The target is the uncharacterized protein YML108W from Saccharomyces cerevisiae.

Target sequence: SKSNTYRMLVLLEDDTKINKEDEKFLKGKPGKMHEFVDELILPFNVDELDELNTWFDKFDAEICIPNEGHIKYEISSDGLIVLMLDKEIEEVVEKVKKFVEENN

Starting minibinder sequence: LRIYDSEVVPPDNILEALEDGMDEVREDGGSFRLLIIARAKSGEAQVWQIDADADDDEEEIEEALEAVLEEAEAFGEIEATLFRMPQ

A model of the two together, with the target as the first chain:
């Protein structure tokens, strides 16, 4: 791979329904295009798993839990993190950027 | 913390990777996600997502991929990542 550090893609989901009552989450819409907001570089290498866990524990507490049901992320072994936010919480993007900046 | 197994897919290999992913999910279950990112010279980017599992019609998925690649190549330089999501 080209990069040894984690990078976070920040995307907005316009039509994603994380339906509280619906178990079918985002499956099967071929060719779905996400609104791209930014890409943030995280301060640790892909093999620094203890740092990743510690960083995400804090991220979950400060960002994800307060917005439960509206934010989702997926982490790949190649160091790509896909962070998806509902468009209705678009203002949280600035909190994510600030969090990344303040936590190296 | 869940970390998905993934691979970076060279642009020339994207269709082959999708076909291999379909074969894999049909044999072993689970699903895959193909994430395609295009970056214009301006630095602006667009991101497309294709999800598939064993129940999906491969021809429909391949048609969707062809449409996505046409748009992505017109937009800018492509990178792709395939995520494997076990059942």
């Amino acid at each position: 791979s080209k990069s040894n550090t984690y990078r976070m893609l920040v995307l907005l989901e316009d039509d994603t329904k994380i339906n509280k009552e619906d178990e079918k989450f985002l499956k099967g819409k071929p060719g779905k295009m996400h609104e791209f907001v930014d890409e943030l570089i995280l301060p640790f290498n892909v093999d620094e798993l203890d740092e990743l866990n510690t960083w995400f524990d804090k991220f979950d507490a400060e960002i994800c839990i307060p917005n439960e049901g509206h934010i989702k992320y997926e982490i790949s072994s190649d160091g790509l993190i896909v962070l998806m936010l509902d468009k209705e919480i678009e203002e949280v993007v600035e909190k994510v950027k600030k969090f990344v900046e303040e936590n190296n | 913390l869940r970390i998905y197994d993934s691979e970076v897919v060279p642009p020339d290999n994207i269709l082959e990777a999708l076909e291999d992913g379909m074969d894999e999910v049909r044999e072993d279950g689970g699903s895959f996600r193909l994430l395609i990112i295009a970056r214009a010279k301006s630095g602006e980017a667009q991101v497309w997502q294709i999800d598939a599992d064993a129940d999906d019609d491969e021809e429909e998925i391949e048609e969707a991929l062809e449409a996505v690649l046409e748009e992505a190549e017109a937009f800018g330089e492509i990178e792709a990542t395939l995520f494997r999501m076990p059942q």

Every structure and outcome here is computed rather than measured, with each effect judged by comparing predicted interfaces.

## Round 1: D5N and W48N

The binder's Asp5, in a loop, only grazes the target's Ser77, while Trp48 on the binder's third strand rests against target Met33. With both changed to asparagine, predicted binding is about the same, and the starting design remains the current lead.

Asn5 stays at the fringe of Ser77, and Asn48 still contacts Met33. This suggests that the large indole at position 48 contributes little to the interface.

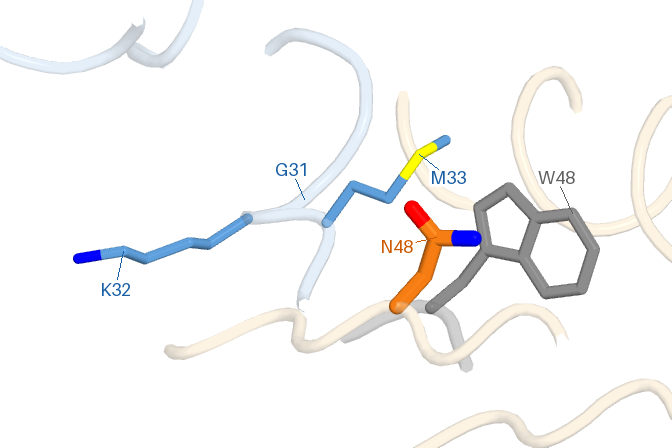
W48N near target Gly31, Lys32 and Met33, with the old side chain in gray, the new one in orange and target residues in blue. Throughout, dashed lines are the polar contacts of just the one model drawn; a bond that most other predictions lack is treated as absent in the text.

## Round 2: F83W

Phe83, on the binder's fourth strand, lies against the target's Ser76 and Leu80. Its substitution by tryptophan is computed to be strongly favorable, and this variant becomes the current lead.

Trp83 keeps those neighbors and also reaches target Glu74, Ile75 and Val82. The larger ring probably covers a partly hydrophobic patch of the target's sheet that phenylalanine cannot span.

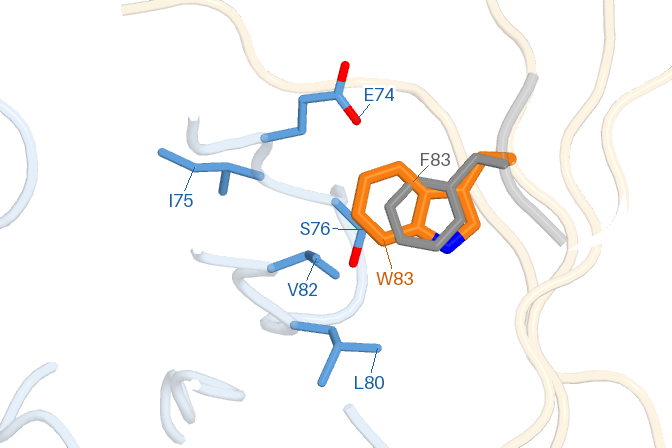
F83W with target Glu74, Ile75, Ser76, Leu80 and Val82.

## Round 3: I37R, Q46M and A64E

On the binder, Ile37 of the second strand touches target Leu9, Gln46 of the third strand brushes target Met33 and His34, and Ala64 of the second helix sits against target Pro30. The triple variant is predicted to bind worse and is dropped.

Arg37 still touches Leu9 and forms a salt bridge with target Glu39, but it also comes close to the positive charge of target Arg7. Met46 settles against Met33, and Glu64 adds a hydrogen bond to the backbone of target Gly31. Charge repulsion at position 37 is a plausible cost, although this round cannot separate the three substitutions.

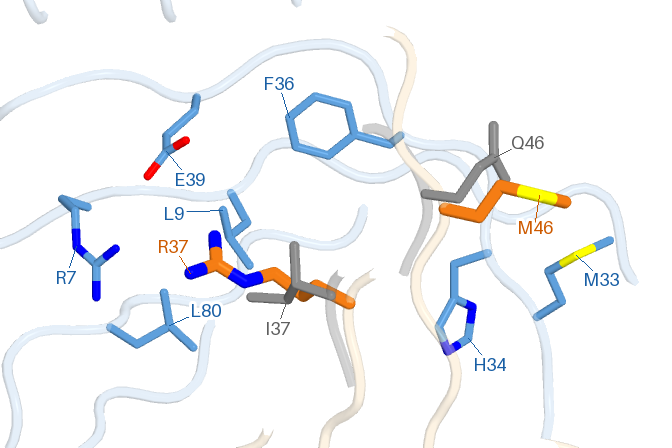
I37R and Q46M with target residues including Arg7, Leu9, Met33, His34 and Glu39.

## Round 4: Q49E

The binder's Gln49, on the third strand, pairs backbone to backbone with target Lys32 and hydrogen bonds to target His34. Glutamate here is computed to be roughly neutral, so the current lead stands.

Glu49 makes the same bonds. It has nearly the shape of glutamine and can likewise accept a hydrogen bond, which may be why the added charge matters so little.

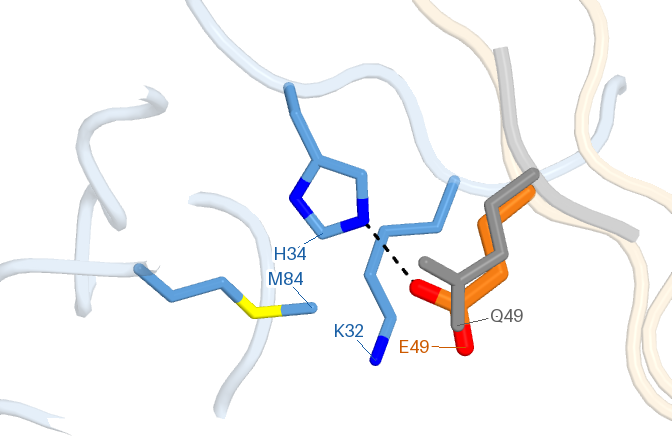
Q49E beside target Lys32, His34 and Met84.

## Round 5: S6A and W83L

Ser6, on the binder's first strand, hydrogen bonds with backbone and side-chain atoms of the target loop at Ser77 and Asp78. Binder Trp83 covers the target patch that includes Ser76, Leu80 and Val82. Together, the substitutions are computed to be strongly unfavorable, and neither is kept.

Ala6 retains a backbone bond to Ser77 but has no hydroxyl for the others, and Leu83 reaches only Ser76. Both the lost hydrogen bonds and the reduced coverage could contribute, in unknown proportions.

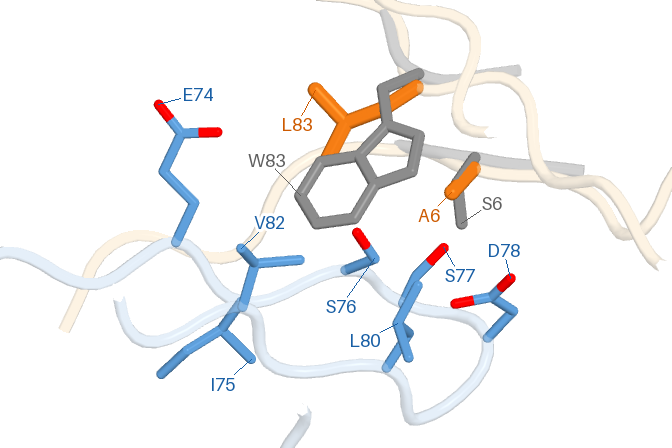
S6A and W83L with the target stretch from Glu74 to Asp78, plus Leu80 and Val82.

## Round 6: S6Y and A45E

This round changes binder Ser6, with its bonds to target Ser77 and Asp78, along with Ala45, which touches target Phe36 from the binder's third strand. The variant is predicted to bind far worse and is discarded.

The binder cannot be placed reliably on the target, so there are no new contacts to interpret. Tyrosine may be too bulky for the serine's site, or a carboxylate may be unwelcome beside Phe36, but both ideas are conjecture.

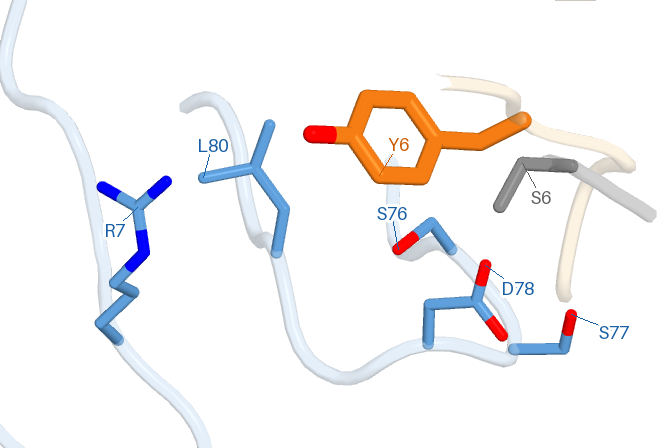
S6Y shown with target Arg7, Ser76, Ser77, Asp78 and Leu80.

## Round 7: A64E

The binder's helical Ala64, which rests on target Pro30, now changes alone. Predicted binding hardly moves, and the current lead keeps its alanine.

Glu64 lies along target Lys29, Pro30 and Gly31 and hydrogen bonds to the Gly31 backbone. The cost of drawing a flexible, charged side chain partly out of water may cancel these gains. The result also suggests that A64E was not by itself responsible for the loss in round 3.

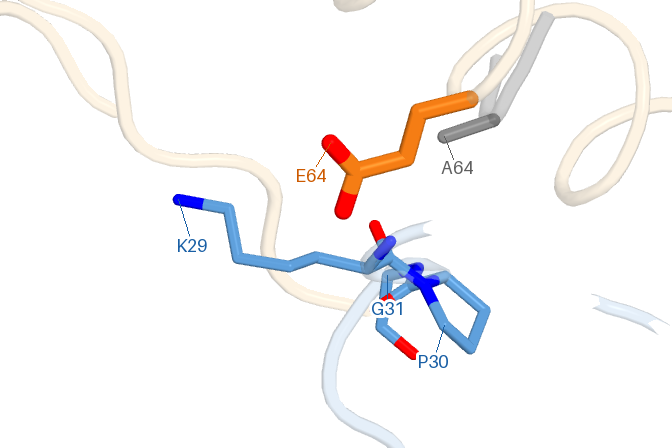
A64E next to target Lys29, Pro30 and Gly31.

## Round 8: S6H

Histidine replaces binder Ser6, the hydrogen-bonding partner of target Ser77 and Asp78. This single substitution is computed to be highly unfavorable and is not carried forward.

His6 hydrogen bonds to target Ser76 and Asp78 and touches target Leu80, but the bonds to Ser77 and to the loop's backbone are gone. Nearby, binder Tyr4 loses its backbone pairing with Ser77. A small hydroxyl group seems to fit this loop in a way that a larger polar ring cannot reproduce.

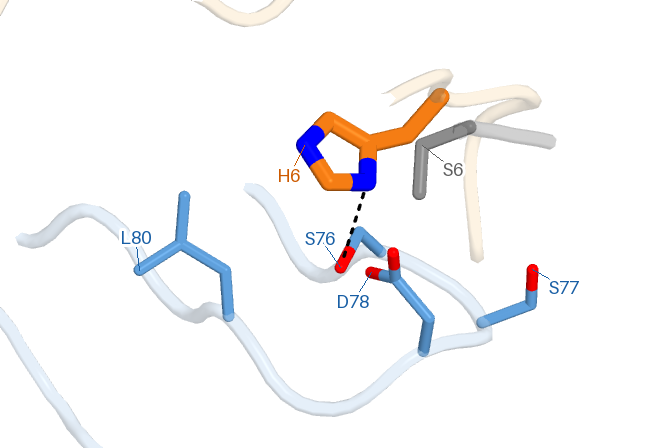
S6H among target Ser76, Ser77, Asp78 and Leu80.

## Round 9: L1R, Q46M and Q49E

Leu1, at the binder's N-terminus, leans on the target's helical Leu52, Asn53 and Phe56 and on its strand residue Ile75. Binder Gln46 skims target Met33 and His34, and binder Gln49 bonds to target Lys32 and His34. The combination is predicted to bind better, and all three substitutions enter the current lead.

Arg1 stays against Phe56 and Ile75 while adding salt bridges to target Asp57 and Asp60 and hydrogen bonds to target Asn53 and Tyr73. Met46 contacts Met33, and Glu49 preserves the glutamine's bonds. Arginine looks like the main contributor, since its aliphatic stem and charged tip suit a hydrophobic spot with an acidic rim, and Q49E alone was neutral. Still, no variant isolates L1R.

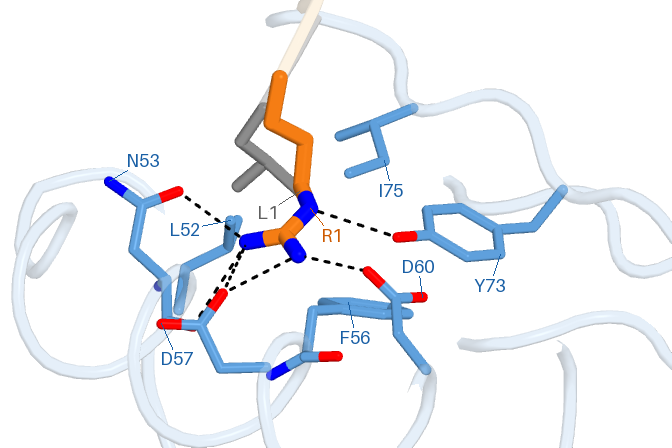
L1R with target Leu52, Asn53, Phe56, Asp57, Asp60, Tyr73 and Ile75.

## Round 10: Y4L, E49M and A64E

Tyr4, in the binder's N-terminal loop, lies over target Glu74 and pairs with the backbone of target Ile75 and Ser77. Binder Glu49 bonds to target Lys32 and His34, and binder Ala64 meets target Pro30. Predicted binding is far worse with these substitutions, so the current lead is unchanged.

No trustworthy arrangement of the complex emerges. Because A64E was neutral earlier, suspicion falls on Y4L, E49M or the combination. Both of those positions pair with the target's backbone, which a different side chain could disturb indirectly.

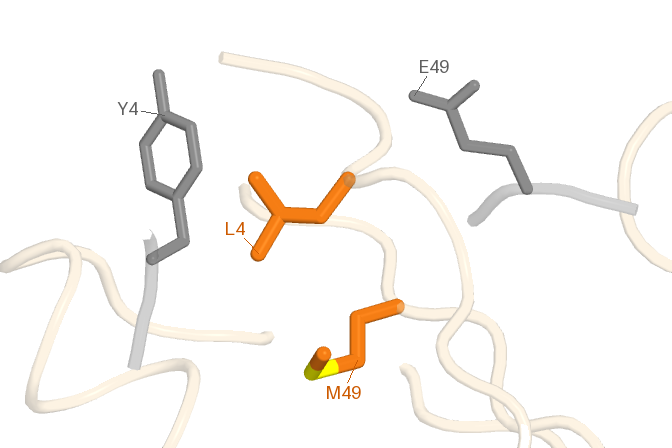
Y4L and E49M, with the old binder overlaid on the new pose and no target residue near enough to draw.

## Round 11: W83F

Binder Trp83, which spans target Glu74, Ile75, Ser76, Leu80 and Val82, reverts to phenylalanine. The reversion is computed to be strongly unfavorable, and tryptophan stays.

Phe83 contacts only Ser76. This mirrors round 2 and suggests that the breadth of the indole matters even with the round 9 substitutions in place.

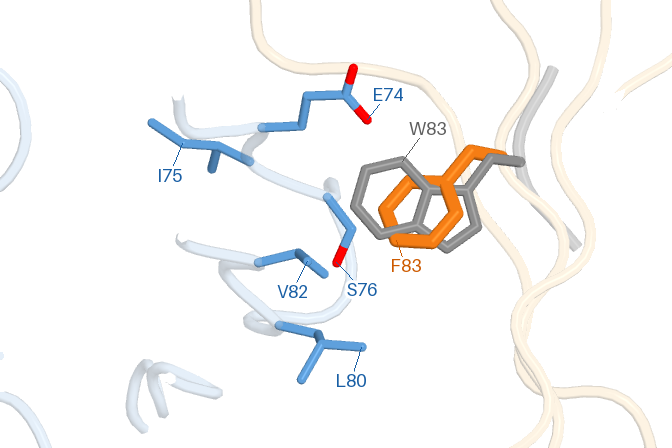
W83F against target Glu74, Ile75, Ser76, Leu80 and Val82.

## Round 12: A64E

Binder Ala64, still against target Pro30, becomes glutamate in the current lead, which now carries Arg1, Met46 and Glu49. The variant is predicted to bind about equally well and is not adopted.

Glu64 again touches Pro30 and bonds to the backbone of target Gly31. In two backgrounds, then, this extra hydrogen bond brings no clear computed benefit.

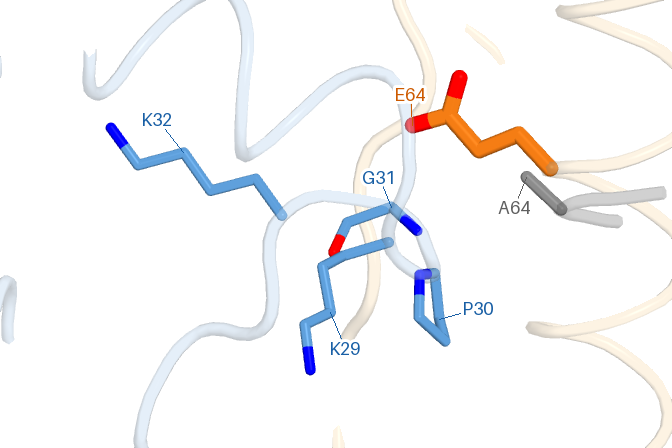
A64E beside the target loop from Lys29 to Lys32.

## Round 13: E49N and D56Y

Binder Glu49 pairs with the backbone of target Lys32 and bonds to target His34, while Asp56, in a binder loop, forms a salt bridge with target Lys27. Changing both is computed to be favorable, and the variant takes over as the current lead.

Asn49 gives up the His34 bond, touches target Leu26 and extends its backbone pairing to target Gly31. Tyr56 has no consistent partner on the target. Elsewhere, binder Arg33 meets Leu26, binder Ile50 meets target Pro30, and binder Asp51 forms a salt bridge with target Lys24. The shorter asparagine may let the third strand settle closer to this target loop, though an indirect effect of D56Y cannot be excluded.

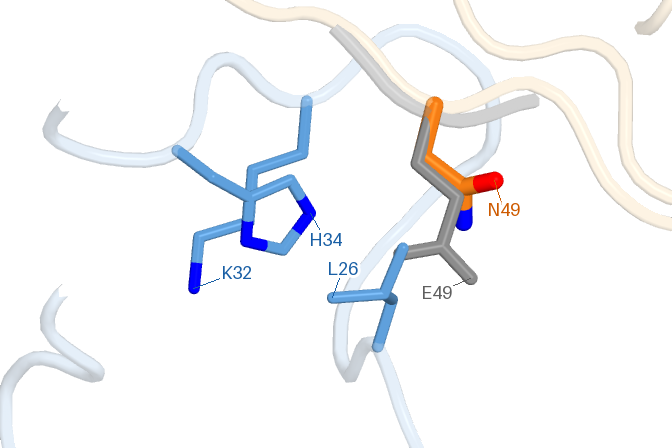
E49N with target Leu26, Lys32 and His34.

## Round 14: V8R, L35M and A45T

Val8, on the binder's first strand, contacts target Asp78. Leu35, on its second, is only loosely in touch with target Leu9, Leu26, Leu80 and Val82, and binder Ala45 sits against target Phe36. The resulting design is predicted to bind worse and is set aside.

Arg8 gains a salt bridge to Asp78 but approaches target Arg7. Met35 reaches Val82, and Thr45 stays on Phe36. The contacts with target Leu26 and Pro30 gained in round 13 disappear. That loss or repulsion from Arg7 could explain the result, and no single substitution can be blamed.

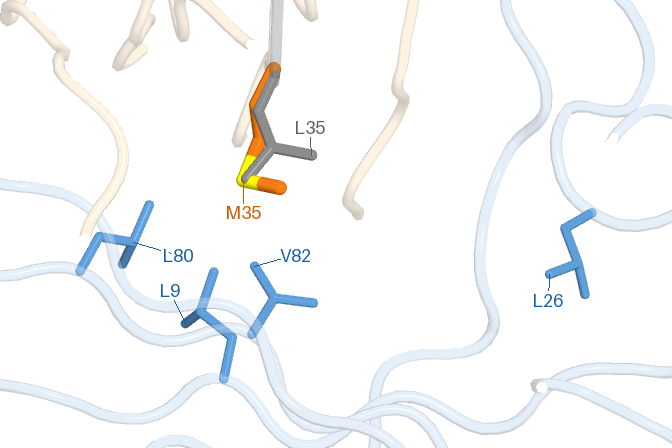
L35M facing target Leu9, Leu26, Leu80 and Val82.

## The final design and what the target wants

The best design is the one from round 13, which carries L1R, Q46M, Q49N, D56Y and F83W relative to the start and is predicted to bind far better than it.

Final sequence: RRIYDSEVVPPDNILEALEDGMDEVREDGGSFRLLIIARAKSGEAMVWNIDADADYDEEEIEEALEAVLEEAEAFGEIEATLWRMPQ

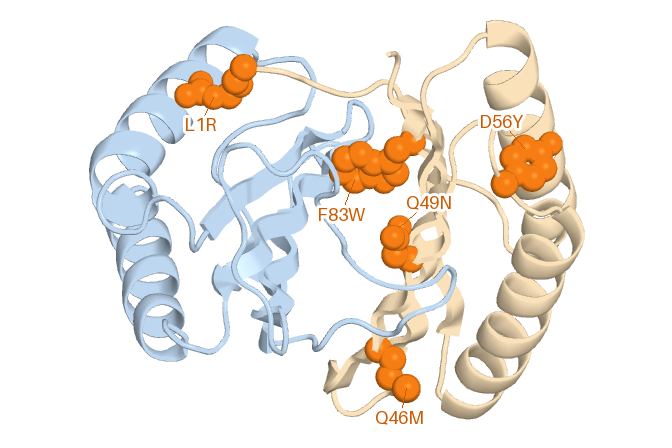
The final complex, with the target in pale blue, the binder in pale orange and side chains that differ from the start as orange spheres.

The predictions most clearly favor tryptophan at binder position 83, spread over the target sheet around Ser76 and Val82, and serine at position 6, hydrogen bonded to the target's Ser77 and Asp78. Single substitutions support both choices.

With less certainty, since the evidence comes from combinations, they favor arginine at binder position 1, reaching past target Phe56 to Asp57 and Asp60, and asparagine at 49, pairing with the backbone of target Gly31 and Lys32. Binder Tyr4, with its own backbone pairing, is safest left alone. Binder positions 5, 48 and 64 appear tolerant of the changes tried.

The predictions argue against smaller side chains at binder position 83 and bulky ones at 6. They also suggest caution with arginine at 8 or 37, near the target's Arg7: both variants that put it there are predicted to bind worse despite gaining a salt bridge.